Designing a minibinder for a DUF1292 domain protein

The target is a DUF1292 domain-containing protein from the Bacillus cereus group.

Target sequence: MRFDYLEIGKKYCIEITDVDGNEEEIYGIYEGVVEHNPKSIGYSFKIDGHSCAFNEEEIDDIDFAE

Starting binder: NHFANLAALGGKPLSPTERFVVYFNAKFMLKIIEEDRDAGRISPEVYEERRSVLEQVLAAAKPQPVLKPSKEAREILESLLQ

Modelled complex:
Amino acid sequence: MRFDYLEIGKKYCIEITDVDGNEEEIYGIYEGVVEHNPKSIGYSFKIDGHSCAFNEEEIDDIDFAE
Amino acid sequence: NHFANLAALGGKPLSPTERFVVYFNAKFMLKIIEEDRDAGRISPEVYEERRSVLEQVLAAAKPQPVLKPSKEAREILESLLQ
């Protein structure tokens, strides 16, 4: 897994490219892996109070928030 | 609780962050049902039903370009309507 260093409960800066092609940085608290089936693994973050799951392919990078 | 965010799209206005979260949660769910179909865990009929709902969610959550005509463009359009 590309992001195996993430710790549950820590705040990260998630770098993604949105649907318009704009690079965005968003902050979220890591909630762990969501594994619905063997090929559908998601990285879940709490973003402004909402749980958001990303496919690994959707994430450009994840940096420490501090 | 990722599904609760999808349910919030039922015609309610969404904040920019809510739209972002819903968009990516819907994309994650599309990957899940595609794999479930490919593995035979759901029927093609069930897959199409779920995909249709998720595509509507994606369309509703996708950021729309806000076309705010410049003052000049607005004045031109108004003159054409006379």

All structures and binding outcomes here are computer predictions, not measurements.

Trial 1. What does A7S+K27R+I32V+E35A do to the binder? Ala7 has no steady target contact, while on helix 2, Lys27 pairs with target Glu58, Ile32 meets target His36, and Glu35 lies against target Asn37 and Lys39. Prediction: The variant is a better predicted binder and becomes the current lead. Arg27 keeps the salt bridge and Val32 the histidine contact, but Ala35 only grazes target Asn37. Some contacts elsewhere disappear, leaving the gain unexplained.

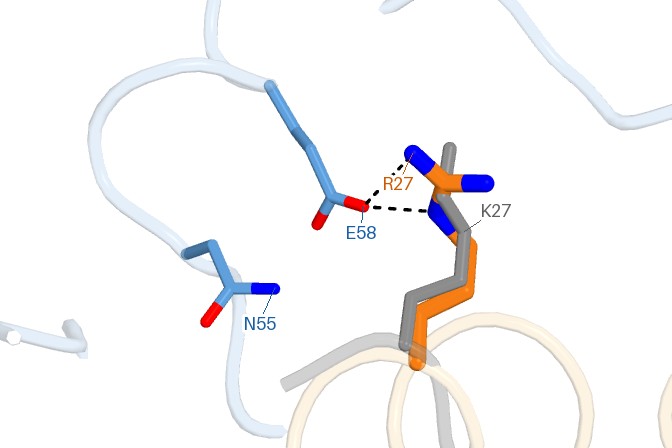
K27R beside target Asn55 and Glu58, with the old side chain gray, the new one orange and target residues blue. In every panel, a dashed line is a polar contact in that particular model; a bond that most other predictions lack is treated as absent in the text.

Trial 2. How does Y23F+F28L+V32I fare? Binder Tyr23 touches target Val19, Val32 meets target His36, and Phe28 sits among target Val34, His36, Gly42, Ala53 and Asn55. Prediction: Predicted affinity decreases sharply. Phe23 retains its partner, but Leu28 reaches only target Val34 and Asn55, and Ile32 leaves the histidine. Leucine probably cannot cover the surface that the flat ring does.

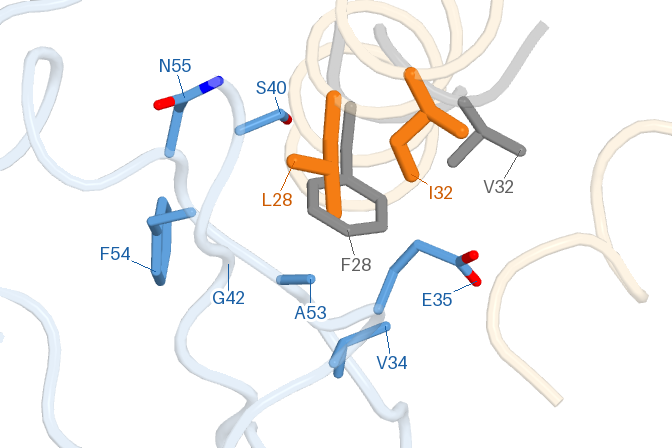
F28L+V32I near target Val34, Ala53 and Asn55.

Trial 3. What follows from F24Y+R27K+F28R+V32Y? Binder Phe24 rests on target Ile16, Phe54 and Glu58, Arg27 pairs with that glutamate, and Phe28 and Val32 share target His36. Prediction: This is a far poorer predicted binder, with no reliable placement on the target. Adding a hydroxyl and a charge where nonpolar rings sat may be costly, since polar groups resist burial.

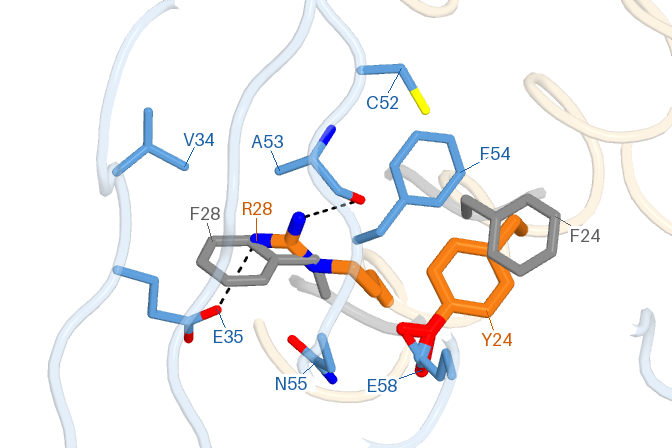
F24Y+F28R near target Val34, Phe54 and Glu58.

Trial 4. What does F20Y do alone, given that binder Phe20 lies against target Ile16, Ile26 and Phe54? Prediction: Predicted affinity is essentially unchanged, so the current lead stays. Tyr20 keeps target Ile26 and hydrogen-bonds to target Asp18, perhaps offsetting the hydrophobic packing it gives up.

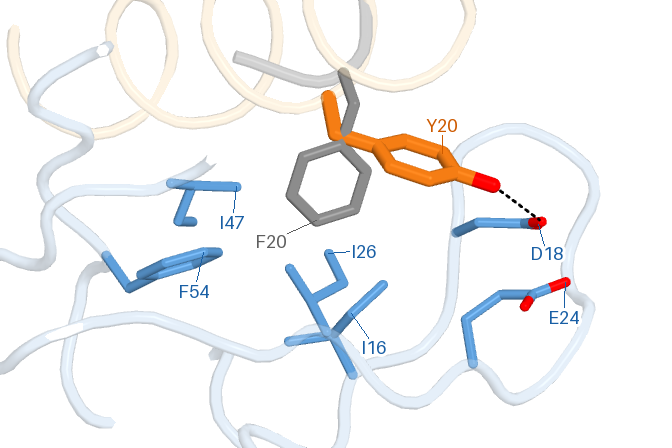
F20Y among target Ile16, Asp18, Ile26 and Phe54.

Trial 5. What happens with Y23L+F24Y+N25M+F28Y? Binder Asn25 hydrogen-bonds to the backbone of target Ser51 and Ala53, while the three rings touch target Val19, Phe54 and Val34, among others. Prediction: The mutations are predicted to weaken binding greatly, and no trustworthy complex emerges. Methionine cannot reproduce the amide's hydrogen bonds, a plausible cause, though the new hydroxyls may also interfere.

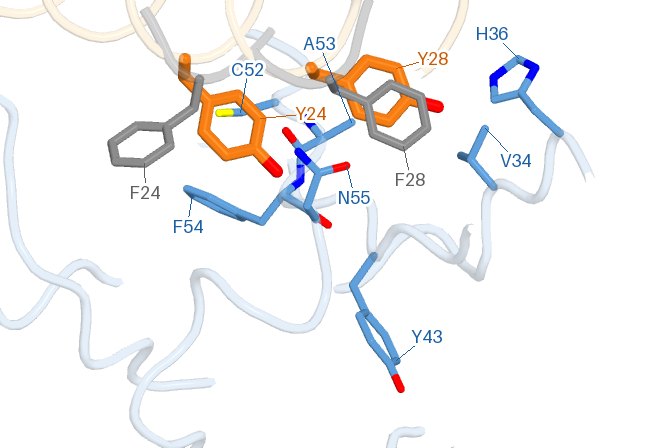
F24Y+F28Y, overlaid on the earlier design's pose, near target Val34, Ala53 and Phe54.

Trial 6. How does the binder respond to T17Y+F28N+K31T+V32S? Its Thr17 touches target Asp48, Lys31 forms a salt bridge with target Glu57, and Phe28 and Val32 meet target His36. Prediction: It is expected to be a much weaker binder, and its position is uncertain. Small polar replacements probably sacrifice both nonpolar packing and the charge pair.

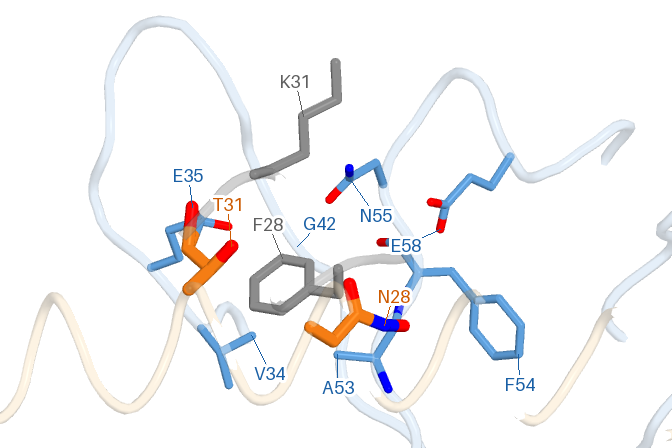
F28N+K31T near target Val34, Asn55 and Glu58.

Trial 7. What is the effect of E18K+F28V+V32I+L80R? Binder Glu18 lies against target His50, Phe28 and Val32 adjoin target His36, and Leu80 on helix 4 brushes target Ser51. Prediction: Predicted affinity decreases steeply, with no dependable bound arrangement. Loss of the Phe28 ring is again a suspect, although the added positive charges could contribute.

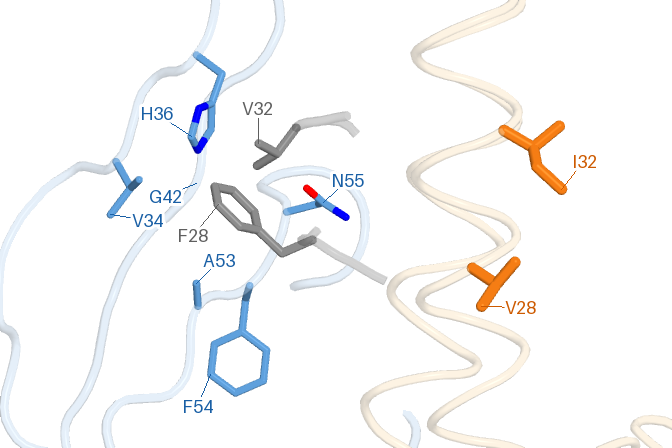
F28V+V32I, overlaid on the earlier design's pose, near target Val34, His36 and Ala53.

Trial 8. What comes of P13K+F20I+P65S? Both binder prolines lie in loops without steady target contact, and Phe20 touches target Ile16, Ile26 and Phe54. Prediction: The set is predicted to strengthen binding and is carried forward. Ile20 touches only target Ile26, and neither loop residue finds a partner. The contacts do not explain the gain, but position 20 evidently needs no ring.

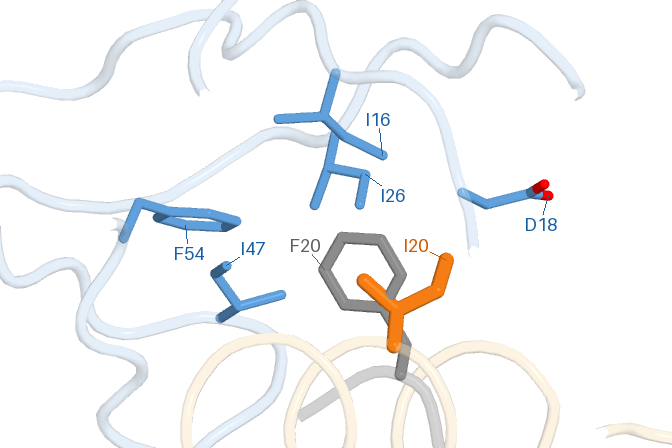
F20I near target Ile16, Ile26 and Phe54.

Trial 9. How does H2I+N5K+V21T+N25D compare? Binder His2 skims the target around Ser51, Asn5 meets target His50, Val21 covers target His50 and Cys52, and Asn25 bonds to the target backbone. Prediction: The result is a much poorer predicted binder. Ile2 and Lys5 make no steady contact, and Thr21 trades target His50 for Ile47. Asp25 keeps the bond to target Ala53 but not Ser51, probably because aspartate lacks the amide's hydrogen donor.

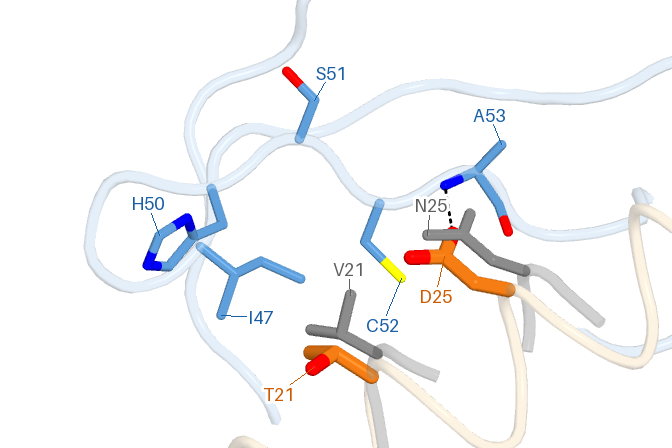
V21T+N25D near target His50, Ser51, Cys52 and Ala53.

Trial 10. What about N5I+Y23P+N25D+K31Q? In order, the old binder residues engage target His50, Val19, the Ser51 and Ala53 backbone, and Glu57. Prediction: A large decrease in predicted affinity follows. Ile5 shifts to target Ser51, Pro23 loses its partner, and Asp25 again keeps only the bond to target Ala53. Gln31 exchanges the salt bridge for hydrogen bonds to target Ser40 and Asn55. Beyond these losses, proline may distort helix 2.

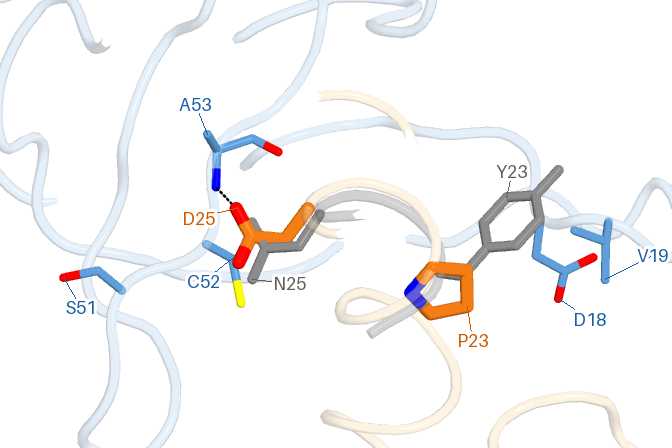
Y23P+N25D near target Val19, Ser51 and Ala53.

Trial 11. What does E18S+Y23H+V32I change, where the old binder residues touch target His50, Val19 and His36 respectively? Prediction: This variant is expected to be a far weaker binder. His23 and Ile32 keep their partners, but Ser18 hardly reaches target His50, and binder Val21 leaves it. Reduced packing around that histidine may be responsible.

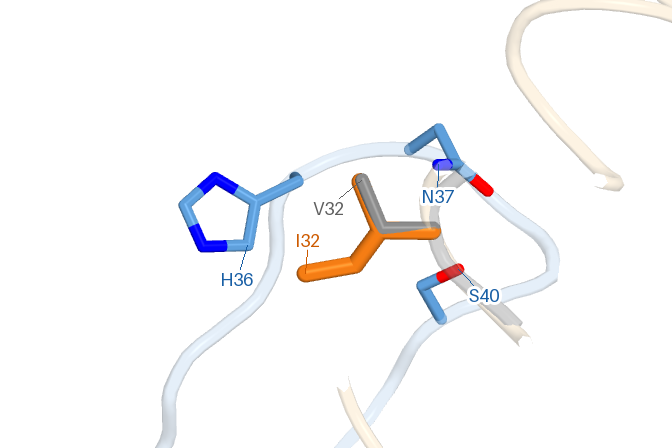
V32I beside target His36, Asn37 and Ser40.

Trial 12. How does I20K+R27P+D36E+P63E turn out? Binder Ile20 touches target Ile26, Arg27 engages target Asn55 and Glu58, Asp36 has no steady partner, and Pro63 grazes target Asp20. Prediction: These mutations are predicted to weaken binding severely, and the binder cannot be placed reliably. Likely liabilities are a charge facing a nonpolar side chain and a mid-helix proline that also removes a salt bridge.

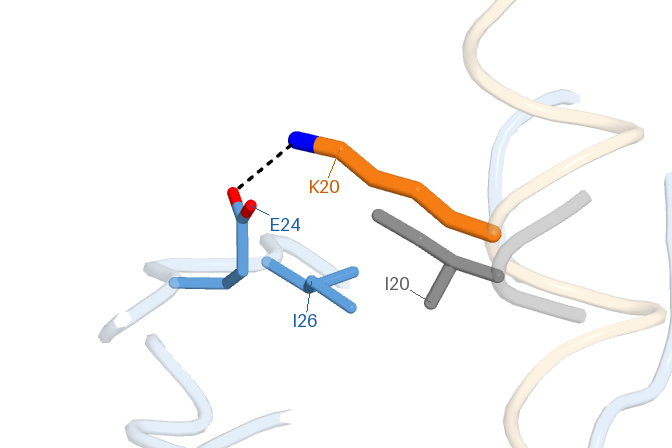
I20K near target Glu24 and Ile26.

Trial 13. What results from Y23L+R27F+K31R+D36E? Binder Tyr23 meets target Val19, Arg27 and Lys31 pair with target Glu58 and Glu57, and Asp36 lacks steady contact. Prediction: Predicted affinity decreases greatly. Phe27 lies against target Val19, which Leu23 scarcely reaches, Arg31 switches to target Glu58, and Glu36 bonds to target Asn37. One positive side chain probably serves the two target glutamates less well than two.

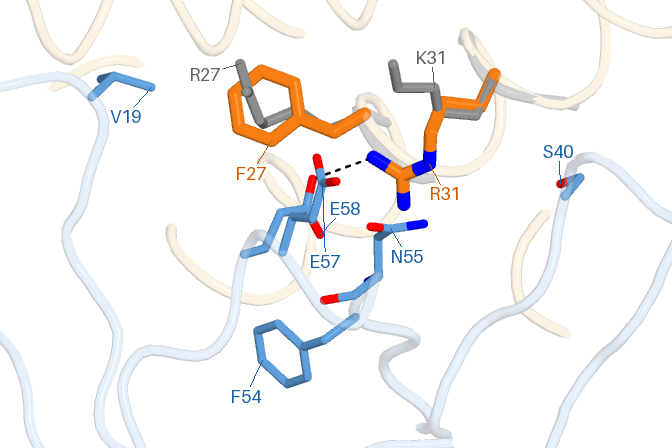
R27F+K31R near target Val19, Glu57 and Glu58.

Trial 14. What does P63G do alone, at a binder loop position that just brushes target Asp20? Prediction: Predicted affinity increases, making this the current lead. Gly63 has no steady contact, but binder Arg19 gains a salt bridge to target Asp20, and Ile20 reaches target Asp18. A more flexible loop may let helix 2 settle against this acidic stretch.

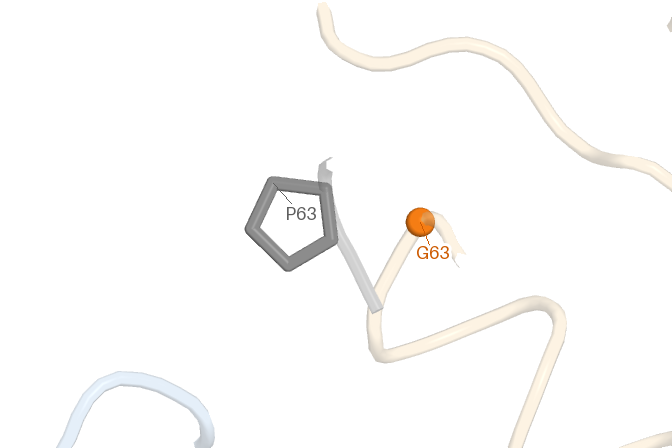
P63G, with the old binder overlaid on the new pose and no target residue near enough to draw.

Trial 15. How does R19I+V21N+A61P+K62I fare? Binder Arg19 pairs with target Asp20, and Val21 covers target His50 and Cys52. On helix 3, Lys62 and, faintly, Ala61 touch target Val19. Prediction: It is a far poorer predicted binder. Asn21 bonds to the backbone of target Ile47 but leaves His50, and the other three positions lose contact. The new bond seemingly cannot repay the lost packing and salt bridge.

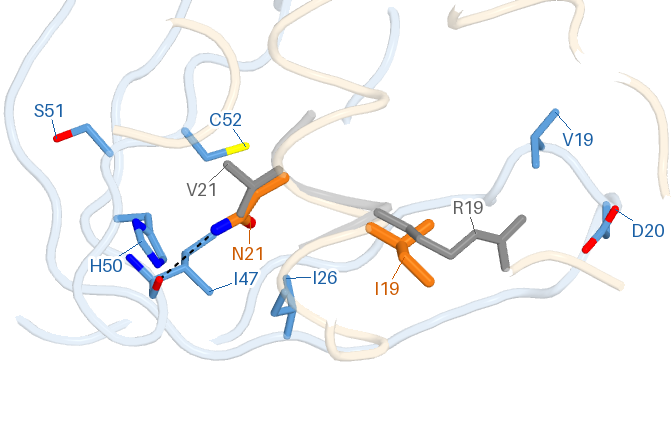
R19I+V21N near target Asp20, Ile47, His50 and Cys52.

Trial 16. What happens with K12A+A35E+L67E+I76Y? Binder Ala35 touches target Asn37, while the loop residues Lys12 and Leu67, and Ile76 on helix 4, lack steady partners. Prediction: The variant is expected to be a stronger binder and takes over as the current lead. Restored Glu35 reaches target Asn37 and Lys39, Phe28 adds target Ser40 and Ile41, and Met29 meets target His36. Glutamate may suit the nearby lysine, though the other mutations, still without steady contact, could act indirectly.

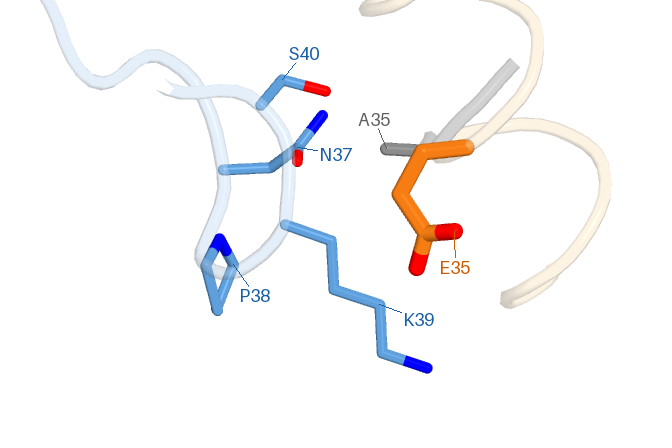
A35E beside target Asn37 and Lys39.

Trial 17. What follows from F24L+F28I+E35S? The binder's two rings occupy the patches around target Phe54 and Val34, and its Glu35 meets target Asn37 and Lys39. Prediction: The combination is predicted to weaken binding markedly, leaving no credible docked position. Hydrophobicity alone may not replace aromatic size and shape.

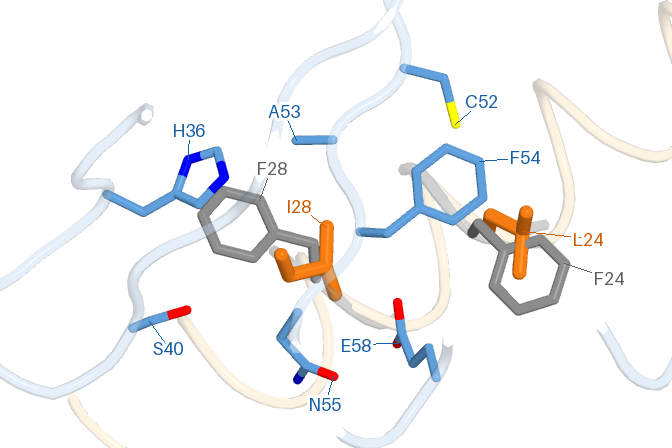
F24L+F28I near target His36, Ala53 and Phe54.

Trial 18. How does R19V+Y23F+F24I+L81F compare? Binder Arg19 pairs with target Asp20, Tyr23 touches target Val19, Phe24 rests on target Ile16, Phe54 and Glu58, and Leu81 meets target His50. Prediction: A much weaker binder is expected. Phe23 keeps its partner, Val19 and Phe81 of the binder make no steady contact, and Ile24 reaches only target Cys52 and Phe54. The missing salt bridge and reduced packing probably both matter.

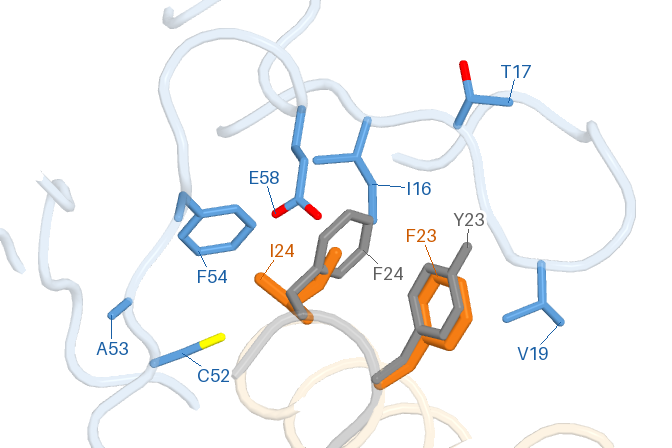
Y23F+F24I near target Ile16, Val19, Cys52 and Phe54.

The best design overall comes from trial 16 and is a far better predicted binder than the start. It accumulates trials 1, 8, 14 and 16, giving A7S+K12A+P13K+F20I+K27R+I32V+P63G+P65S+L67E+I76Y, with position 35 back at glutamate.

Final binder: NHFANLSALGGAKLSPTERIVVYFNARFMLKVIEEDRDAGRISPEVYEERRSVLEQVLAAAKGQSVEKPSKEAREYLESLLQ

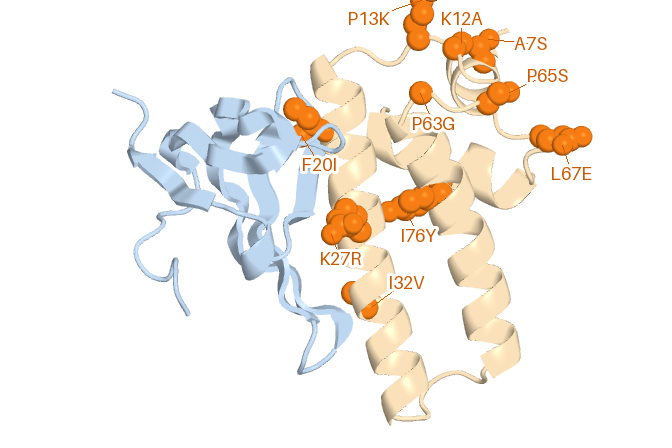
The final complex, with the target pale blue, the binder pale orange and side chains that differ from the start as orange spheres.

The predictions favor an interface carried by binder helix 2. At its center, Phe24 covers target Ile16 and Phe54, Phe28 fills the patch around target Val34 and Ala53, and the Asn25 amide bonds to the backbone of target Ser51 and Ala53. Around them, Ile20, Val21, Tyr23 and Val32 offer nonpolar surface to target Ile26, Cys52, Val19 and His36 respectively, with position 20 also accepting a ring.

At the edges, the predictions favor positive side chains at binder positions 19, 27 and 31, facing target Asp20, Glu58 and Glu57. Glu35 fits near target Lys39, and glycine at loop position 63 is the only gain traced to a single mutation. The predictions disfavor replacing either central phenylalanine or Asn25, uncovering target His50, removing salt bridges, and putting proline inside helices, although each of these warnings rests on mutations made in combination.